Shaping a minibinder for a hemerythrin-like protein

How can a small helical protein cover a strip of oily and aromatic side chains while also accommodating the charged and polar groups along its edges? That is the problem posed by this site on a putative hemerythrin-like metal-binding domain-containing protein from Terasakiella. Every structure and outcome here is a computer prediction, and nothing has been measured in a lab.

Target sequence: MIEISWAYKKHSVGNDKLDEQHKMLLNLINQLFVQSSVLVNPEHDKGYGFILDALMKYVDGHLAYEESLLEQIGYADLDNHKIAHQKFLDKVQSLSLESADEGLKKDLVHFLMNWWENHIMTEDMKYKPFVEALSN

Starting binder, 80 residues: SEDEEILAAIEEARRILEENRDRPTPAVMLRVVKILAAQANRLEAQGMKNPELVRLLEEAQDAFFAYIDSFWEAQARENQ

Computed backbone of the complex, before any changes:
């Protein structure tokens, strides 16, 4: 598994604020991947725990911001988008509770990396035409 | 040596934190955490601790959480 790099043509949803938030999420996920690779004692790993806590705090705000924006513009598929977000949060919570050993930490990191890219390239791209108009 | 690397990491982290006290960016704070956590993990594997390193790591963590709080407060104001 390797770090994901931000690629404008691939990942931009055409809105500067959403793009910056997606980049921040990616930075946190990539850092969590790095920390998961150097663990010696999971209970004493301040690096991994810090990044996971920061990620969880940031993701809650990002998802709320995105959903609020989509609601304001009347995005027709908002309910399905919220369902996808809730499924993600539930899965992260489940995997976080199980991450006491090194193998489960890698499962969480793998899930986060795949979700970030797949969610952007599928679900977020559906709203791109509508949020591009706001940036311009 | 390992001792020199730890001291260099501490000095680098302290400088970065001081230079960015008023406007900590995510990239800067994540860089500090990366530098210090790597050394803290190496010491832990040896059964050792460095109190200054731990303190600086906690300072970086607190600054970053404060940044996240401020970031979302600012986003909420812009959307009103």
């Amino acid at each position: 598994m390797i770090e994901i790099s931000w690629a404008y043509k691939k990942h931009s949803v055409g809105n500067d604020k959403l793009d910056e938030q997606h980049k921040m999420l990616l930075n946190l996920i990539n850092q969590l991947f790095v920390q998961s690779s150097v663990l010696v004692n999971p209970e004493h790993d301040k690096g991994y725990g810090f990044i996971l806590d920061a990620l969880m705090k940031y993701v809650d705000g990002h998802l709320a911001y995105e959903e609020s924006l989509l609601e304001q513009i009347g995005y027709a598929d908002l309910d399905n988008h919220k369902i996808a977000h809730q499924k993600f949060l539930d899965k992260v919570q489940s995997l976080s509770l199980e991450s006491a050993d090194e193998g489960l930490k890698k499962d969480l990191v793998h899930f986060l990396m795949n979700w970030w890219e797949n969610h952007i390239m599928t679900e977020d791209m559906k709203y791109k035409p509508f949020v591009e108009a706001l940036s311009n | 040596s390992e001792d020199e690397e730890i001291l260099a990491a501490i000095e680098e982290a302290r400088r970065i934190l001081e230079e960015n006290r008023d406007r900590p960016t995510p990239a800067v704070m994540l860089r500090v955490v990366k530098i210090l956590a790597a050394q803290a993990n190496r010491l832990e594997a040896q059964g050792m601790k460095n109190p200054e390193l731990v303190r600086l790591l906690e300072e970086a963590q607190d600054a970053f959480f404060a940044y996240i709080d401020s970031f979302w407060e600012a986003q909420a104001r812009e959307n009103q």

The binder lays its second and third helices against a mostly helical surface. There the target offers Met24, Leu28, Phe50, Ala54, Tyr58 and Tyr65, bordered by Lys17, Lys46 and Lys57. Each design makes a swap in the running best.

1. Binder Asn79, at the end of helix 3, only grazes target Tyr65 and Gln72. What does a small hydrophobic side chain, N79V, do here? The design ranks about the same, so the starting binder remains the running best. Valine rests against target Tyr65 and Ser68, and its backbone hydrogen-bonds to target Gln72. Contacts so near the binder's end may be too exposed to matter much.

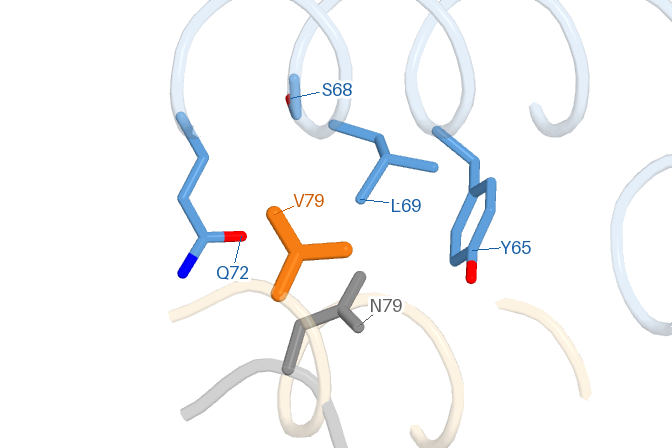
N79V beside target Tyr65, Ser68 and Gln72, with the old side chain gray, the new one orange and target residues blue. In every panel, a dashed line is a polar contact in that particular model; some don't hold up in repeat predictions, and the text doesn't count them.

2. Binder Trp72, on helix 3, sits among target Gln21, Tyr58, Gly61, His62 and Tyr65. How does the smaller ring of W72F fare? Predicted affinity is higher, and this becomes the running best. Phenylalanine touches the same residues, though binder Leu30 loses contact with target Asn27. Glycine has no side chain and can leave a shallow hollow on a helix, so a compact ring may fit more comfortably over target Gly61.

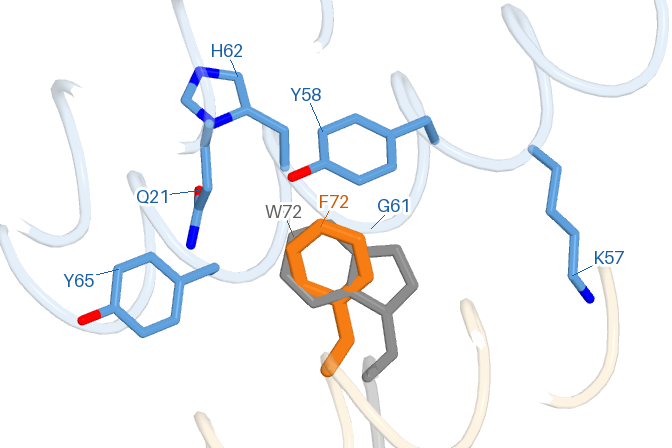
W72F among target Gln21, Tyr58, Gly61, His62 and Tyr65.

3. Binder Phe72 now occupies that hollow between target Tyr58 and Tyr65. What happens when F72M trades the ring for a flexible hydrophobic chain? The design ranks far worse, and Phe72 stays. The binder docks in another orientation, with methionine against target Lys57. Hydrophobicity alone seems insufficient, and a flat, rigid ring is probably what holds this spot.

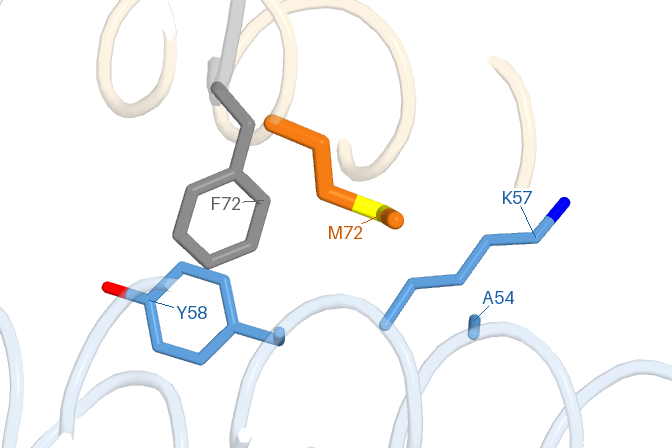
F72M near target Ala54, Lys57 and Tyr58, with the old binder overlaid on the new pose.

4. In the running best, binder Asn79 touches target Tyr65, and its backbone hydrogen-bonds to target Gln72. What comes of a long, positive side chain, N79R? Predicted affinity is essentially unchanged, and the swap is left behind. Arginine hydrogen-bonds to target Ser68, and binder Asn41 gains contact with target Asp45. With amide, hydrophobic and charged residues all ranking alike, this position looks permissive.

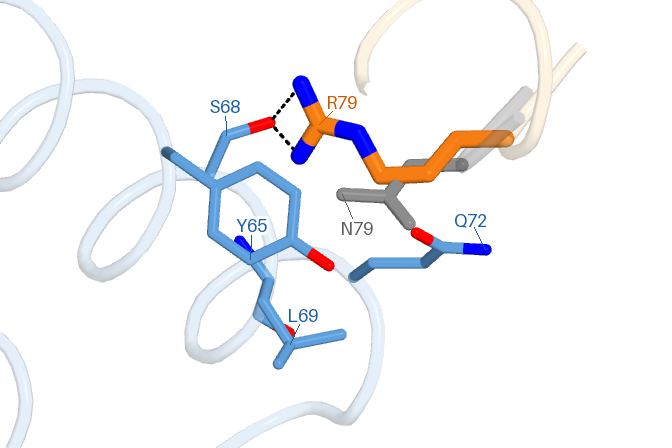
N79R beside target Tyr65, Ser68, Leu69 and Gln72.

5. Binder Met29, on helix 2, has no consistent contact with the target. What does M29I change? The modelled interaction gets much stronger, giving a new running best. Isoleucine makes no lasting target contact either, but the surrounding interface rearranges. Binder Leu30 reaches target Phe50, and binder Ala37 and Ala40 meet target Lys46, while binder Glu44, Leu57 and Phe64 leave target His44, Lys46 and Leu28, respectively. Direct contacts do not explain the gain. The stiffer, branched side chain may alter how the binder's helices settle.

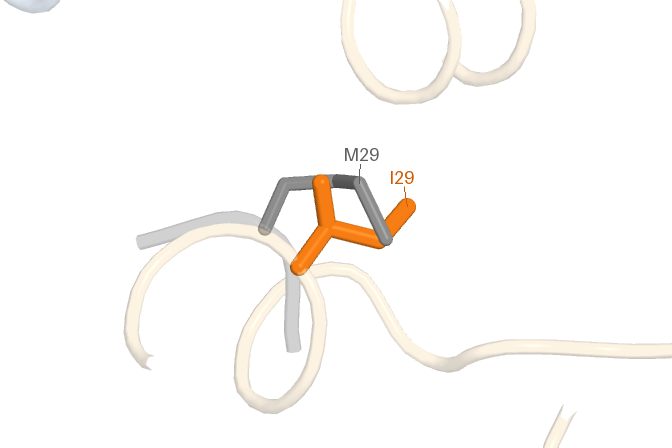
M29I, with no target residue near enough to be drawn.

6. Binder Phe72 still lies among target Gln21, Tyr58, Gly61, His62 and Tyr65. How does the site take the added hydroxyl of F72Y? This design comes out far behind in the prediction and is dropped. The binder slides, and tyrosine lies against target Asp60 instead. Since tryptophan can occupy the hollow, bulk alone is an unlikely cause. More plausibly, a hydroxyl at the ring's tip finds no room or no hydrogen-bond partner there.

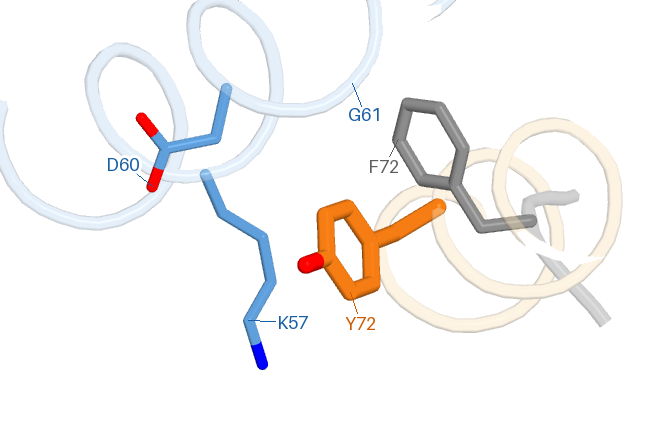
F72Y near target Lys57, Asp60 and Gly61, with the old binder overlaid on the new pose.

7. Binder Ile68, on helix 3, rests against target Ala54, Lys57 and Tyr58. What follows when I68A trims it to a helix-friendly alanine? Predicted affinity is far lower, so isoleucine is retained. The binder takes up a different position, where alanine only brushes target Met24. The branched side chain probably fills space in the middle of the interface that a methyl group cannot.

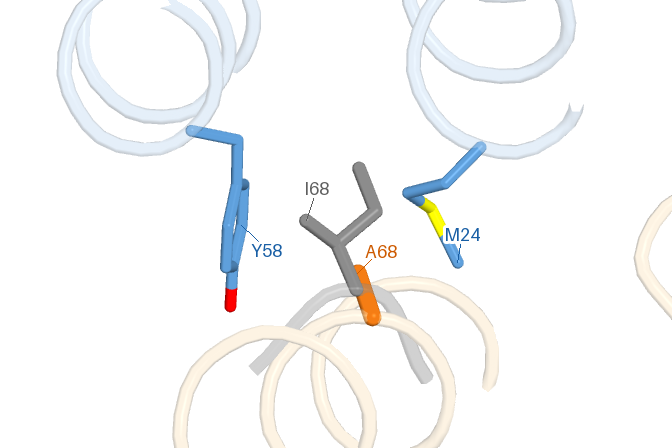
I68A near target Met24 and Tyr58, with the old binder overlaid on the new pose.

8. Binder Ala37, on helix 2, touches target Lys46. How does a polar amide, A37N, do beside that lysine? The swap is predicted to impair binding and is not kept. Asparagine makes only glancing contact with target Gln35, Lys46 and Gly47. Binder Ala40 also parts from target Lys46, and binder Asn41 loses a hydrogen bond to target Asp45. The larger side chain may hold apart helices that alanine lets approach closely.

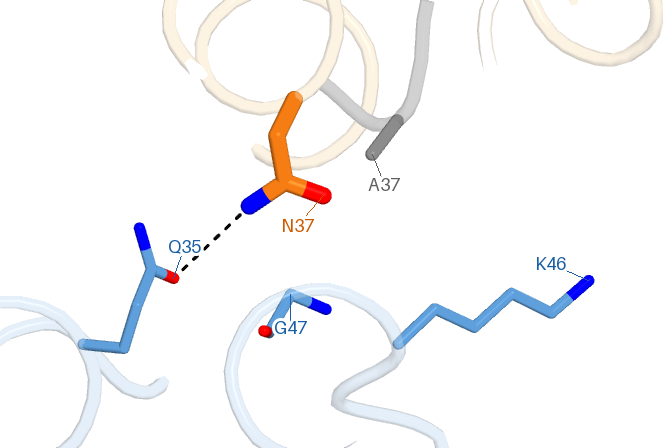
A37N beside target Gln35, Lys46 and Gly47.

9. Binder Glu44, further along helix 2, forms a salt bridge with target Lys46. Does shortening it with E44D matter? The two designs come out level in the prediction, and the running best keeps glutamate. Aspartate forms the same salt bridge, presumably because the flexible lysine can reach either acid.

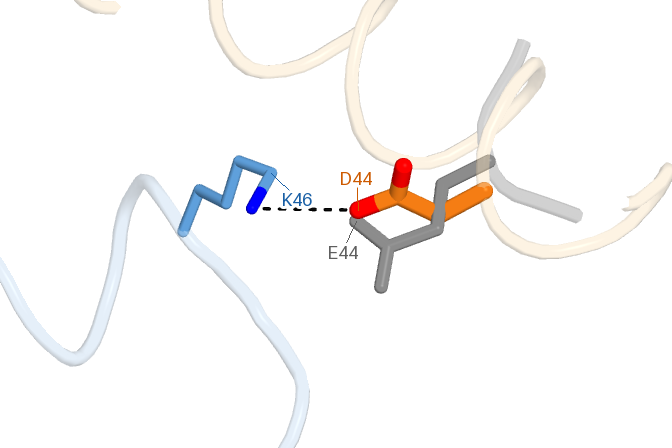
E44D beside target Lys46.

10. Binder Leu30, on helix 2, contacts target Leu28 and Phe50. What does an aromatic ring, L30Y, bring to this hydrophobic patch? The modelled interaction gets much weaker, and leucine stays. Tyrosine lies against target Gln31 and Ile51. Binder Ile29 picks up target Phe50, but binder Phe64 and Phe65 both lose it. The bulkier residue appears to disrupt the aromatic cluster formed with the neighbouring helix.

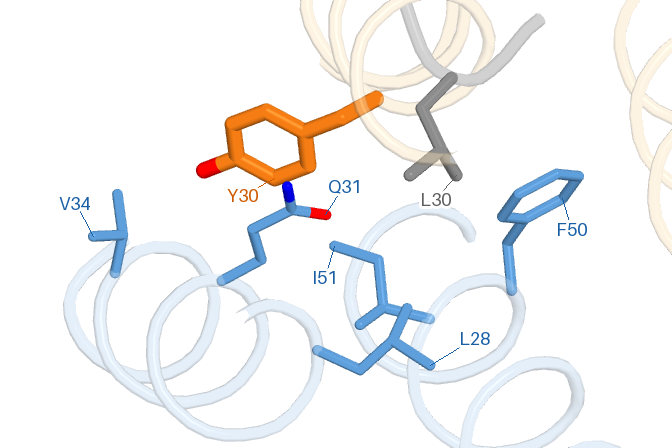
L30Y among target Leu28, Gln31, Phe50 and Ile51.

11. Binder Phe64, on helix 3, lies against target Phe50 and Ala54. What is the effect of placing an acid there with F64E? It ranks far worse and is discarded. The binder docks differently, with glutamate touching target Gln31 and Ile51 and hydrogen-bonding to target Gln35. Burying a charge against nonpolar groups is costly, and the new bond probably cannot make up for the lost ring.

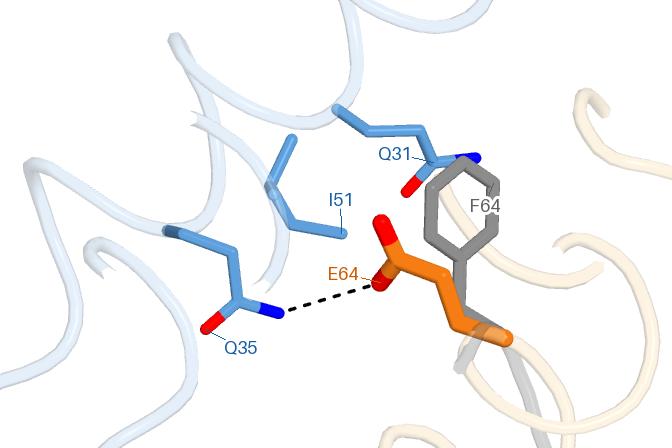
F64E near target Gln31, Gln35 and Ile51, with the old binder overlaid on the new pose.

12. Binder Glu44 still pairs with the charge of target Lys46. What if E44Q keeps its length but makes it neutral? The swap is predicted to improve binding and joins the running best. Glutamine hydrogen-bonds to the backbone of target Pro42, Asp45 and Lys46, and nestles against target Glu43, Asp45 and Lys46. Binder Ile29 now also reaches target Met24 and Tyr58, though some other helix 2 contacts lapse. Unlike glutamate or aspartate, an amide can donate hydrogen bonds and is not repelled by nearby acids, which likely suits this loop and helix end.

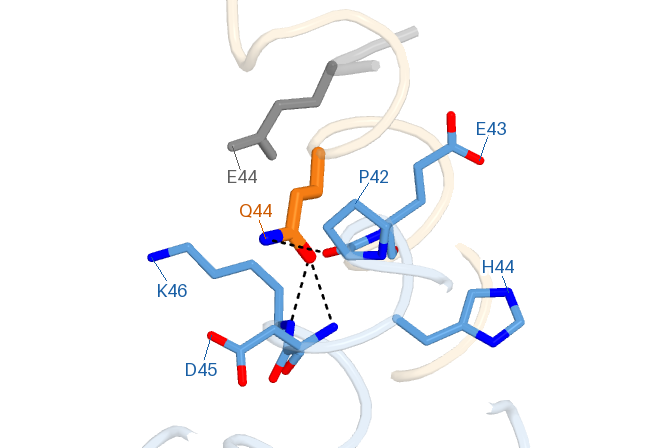
E44Q beside target Pro42, Glu43, His44, Asp45 and Lys46.

13. Binder Leu36, on helix 2, touches target Phe50. What comes of setting ring against ring with L36F? Predicted affinity hardly moves, so leucine remains. Phenylalanine touches the same target residue, while binder Asn79 loses a hydrogen bond to target Lys17. Either hydrophobic side chain seems adequate here.

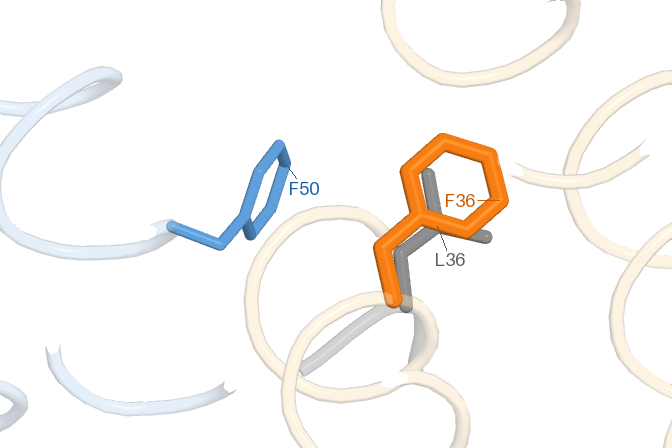
L36F beside target Phe50.

14. Binder Lys34, on helix 2, leans on target Gln31. How does reversing its charge with K34E play out? The design ranks about level and is not adopted. Glutamate only skims target Gln31. Binder Leu30 regains target Leu28, and the hydrogen bond from binder Asn79 to target Lys17 disappears. With a neutral partner, the sign of the charge probably matters little.

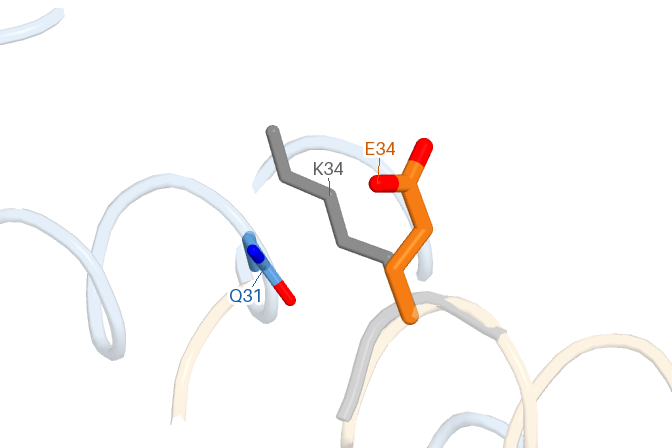
K34E beside target Gln31.

15. What if K34H replaces that same binder lysine, still against target Gln31, with a compact polar ring? The modelled interaction is about as strong as before, and lysine stays. Histidine makes only faint contact with the glutamine, which suggests that this contact contributes little.

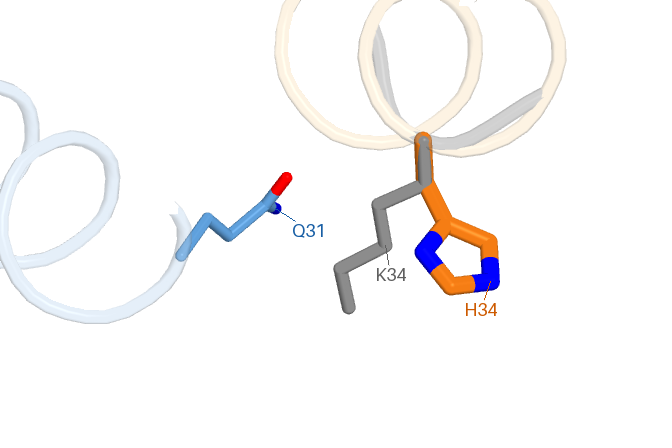
K34H beside target Gln31.

16. Binder Ala76, late in helix 3, scarcely reaches target Tyr65. What does the longer side chain of A76M do? It comes out neither ahead nor behind in the prediction, leaving the running best unchanged. Methionine settles against target Tyr65 and Ser68, while binder Asn79 loses its hydrogen bond to target Lys17. These changes may offset each other, or both may be minor.

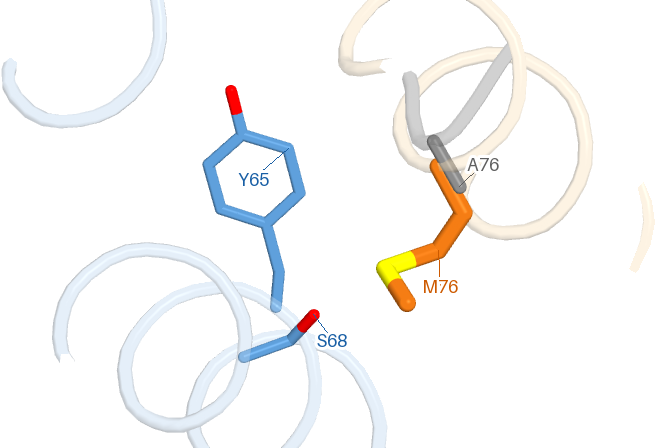
A76M beside target Tyr65 and Ser68.

17. Binder Glu78, near the end of helix 3, lies along target Lys17 and forms a salt bridge with it. How does the hydrophobic swap E78I compare? The ranking is much the same, and glutamate is retained. Isoleucine still touches the lysine without the charge pairing, and binder Gln44 no longer nestles against target Asp45. The salt bridge probably adds little because water competes for both charges.

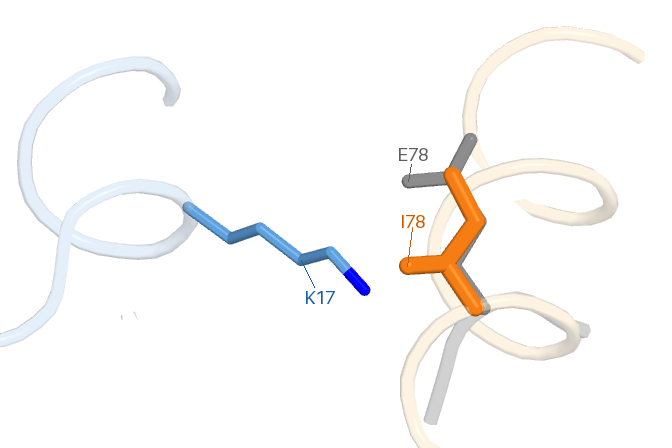
E78I beside target Lys17.

The overall best is design 12, which carries M29I+E44Q+W72F. It ranks far better than the start, and its interface is predicted with confidence.

Final binder: SEDEEILAAIEEARRILEENRDRPTPAVILRVVKILAAQANRLQAQGMKNPELVRLLEEAQDAFFAYIDSFFEAQARENQ

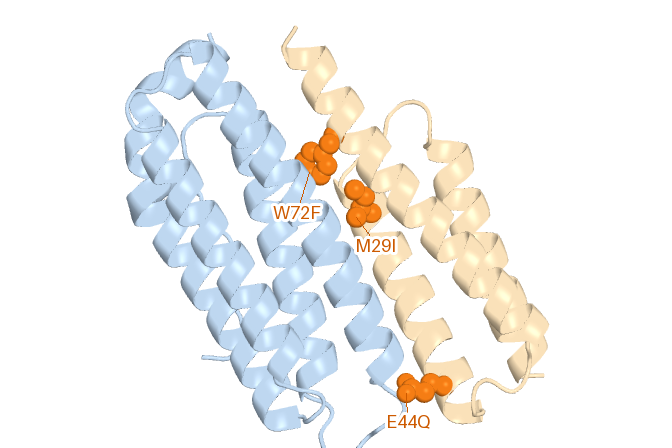
The final complex, with the target pale blue, the binder pale orange and the side chains changed by M29I+E44Q+W72F as orange spheres.

The predictions favor a hydrophobic ridge along binder helix 3: Phe64 against target Phe50 and Ala54, Ile68 against target Lys57 and Tyr58, and Phe72 over target Gly61. Binder Phe65, Phe71 and the salt-bridging Asp69 flank this ridge, though no swap tests them. On binder helix 2, the predictions prefer branched isoleucine at 29, leucine at 30, small alanine at 37 and a neutral amide at 44 that can bond to the target's backbone. Binder positions 34, 36, 76, 78 and 79 tolerate the swaps tried without benefiting from them. For higher predicted affinity, avoid an acid at binder position 64, a trimmed side chain at 68, a flexible chain or hydroxyl-tipped ring at 72, and larger, more polar residues at 30 and 37.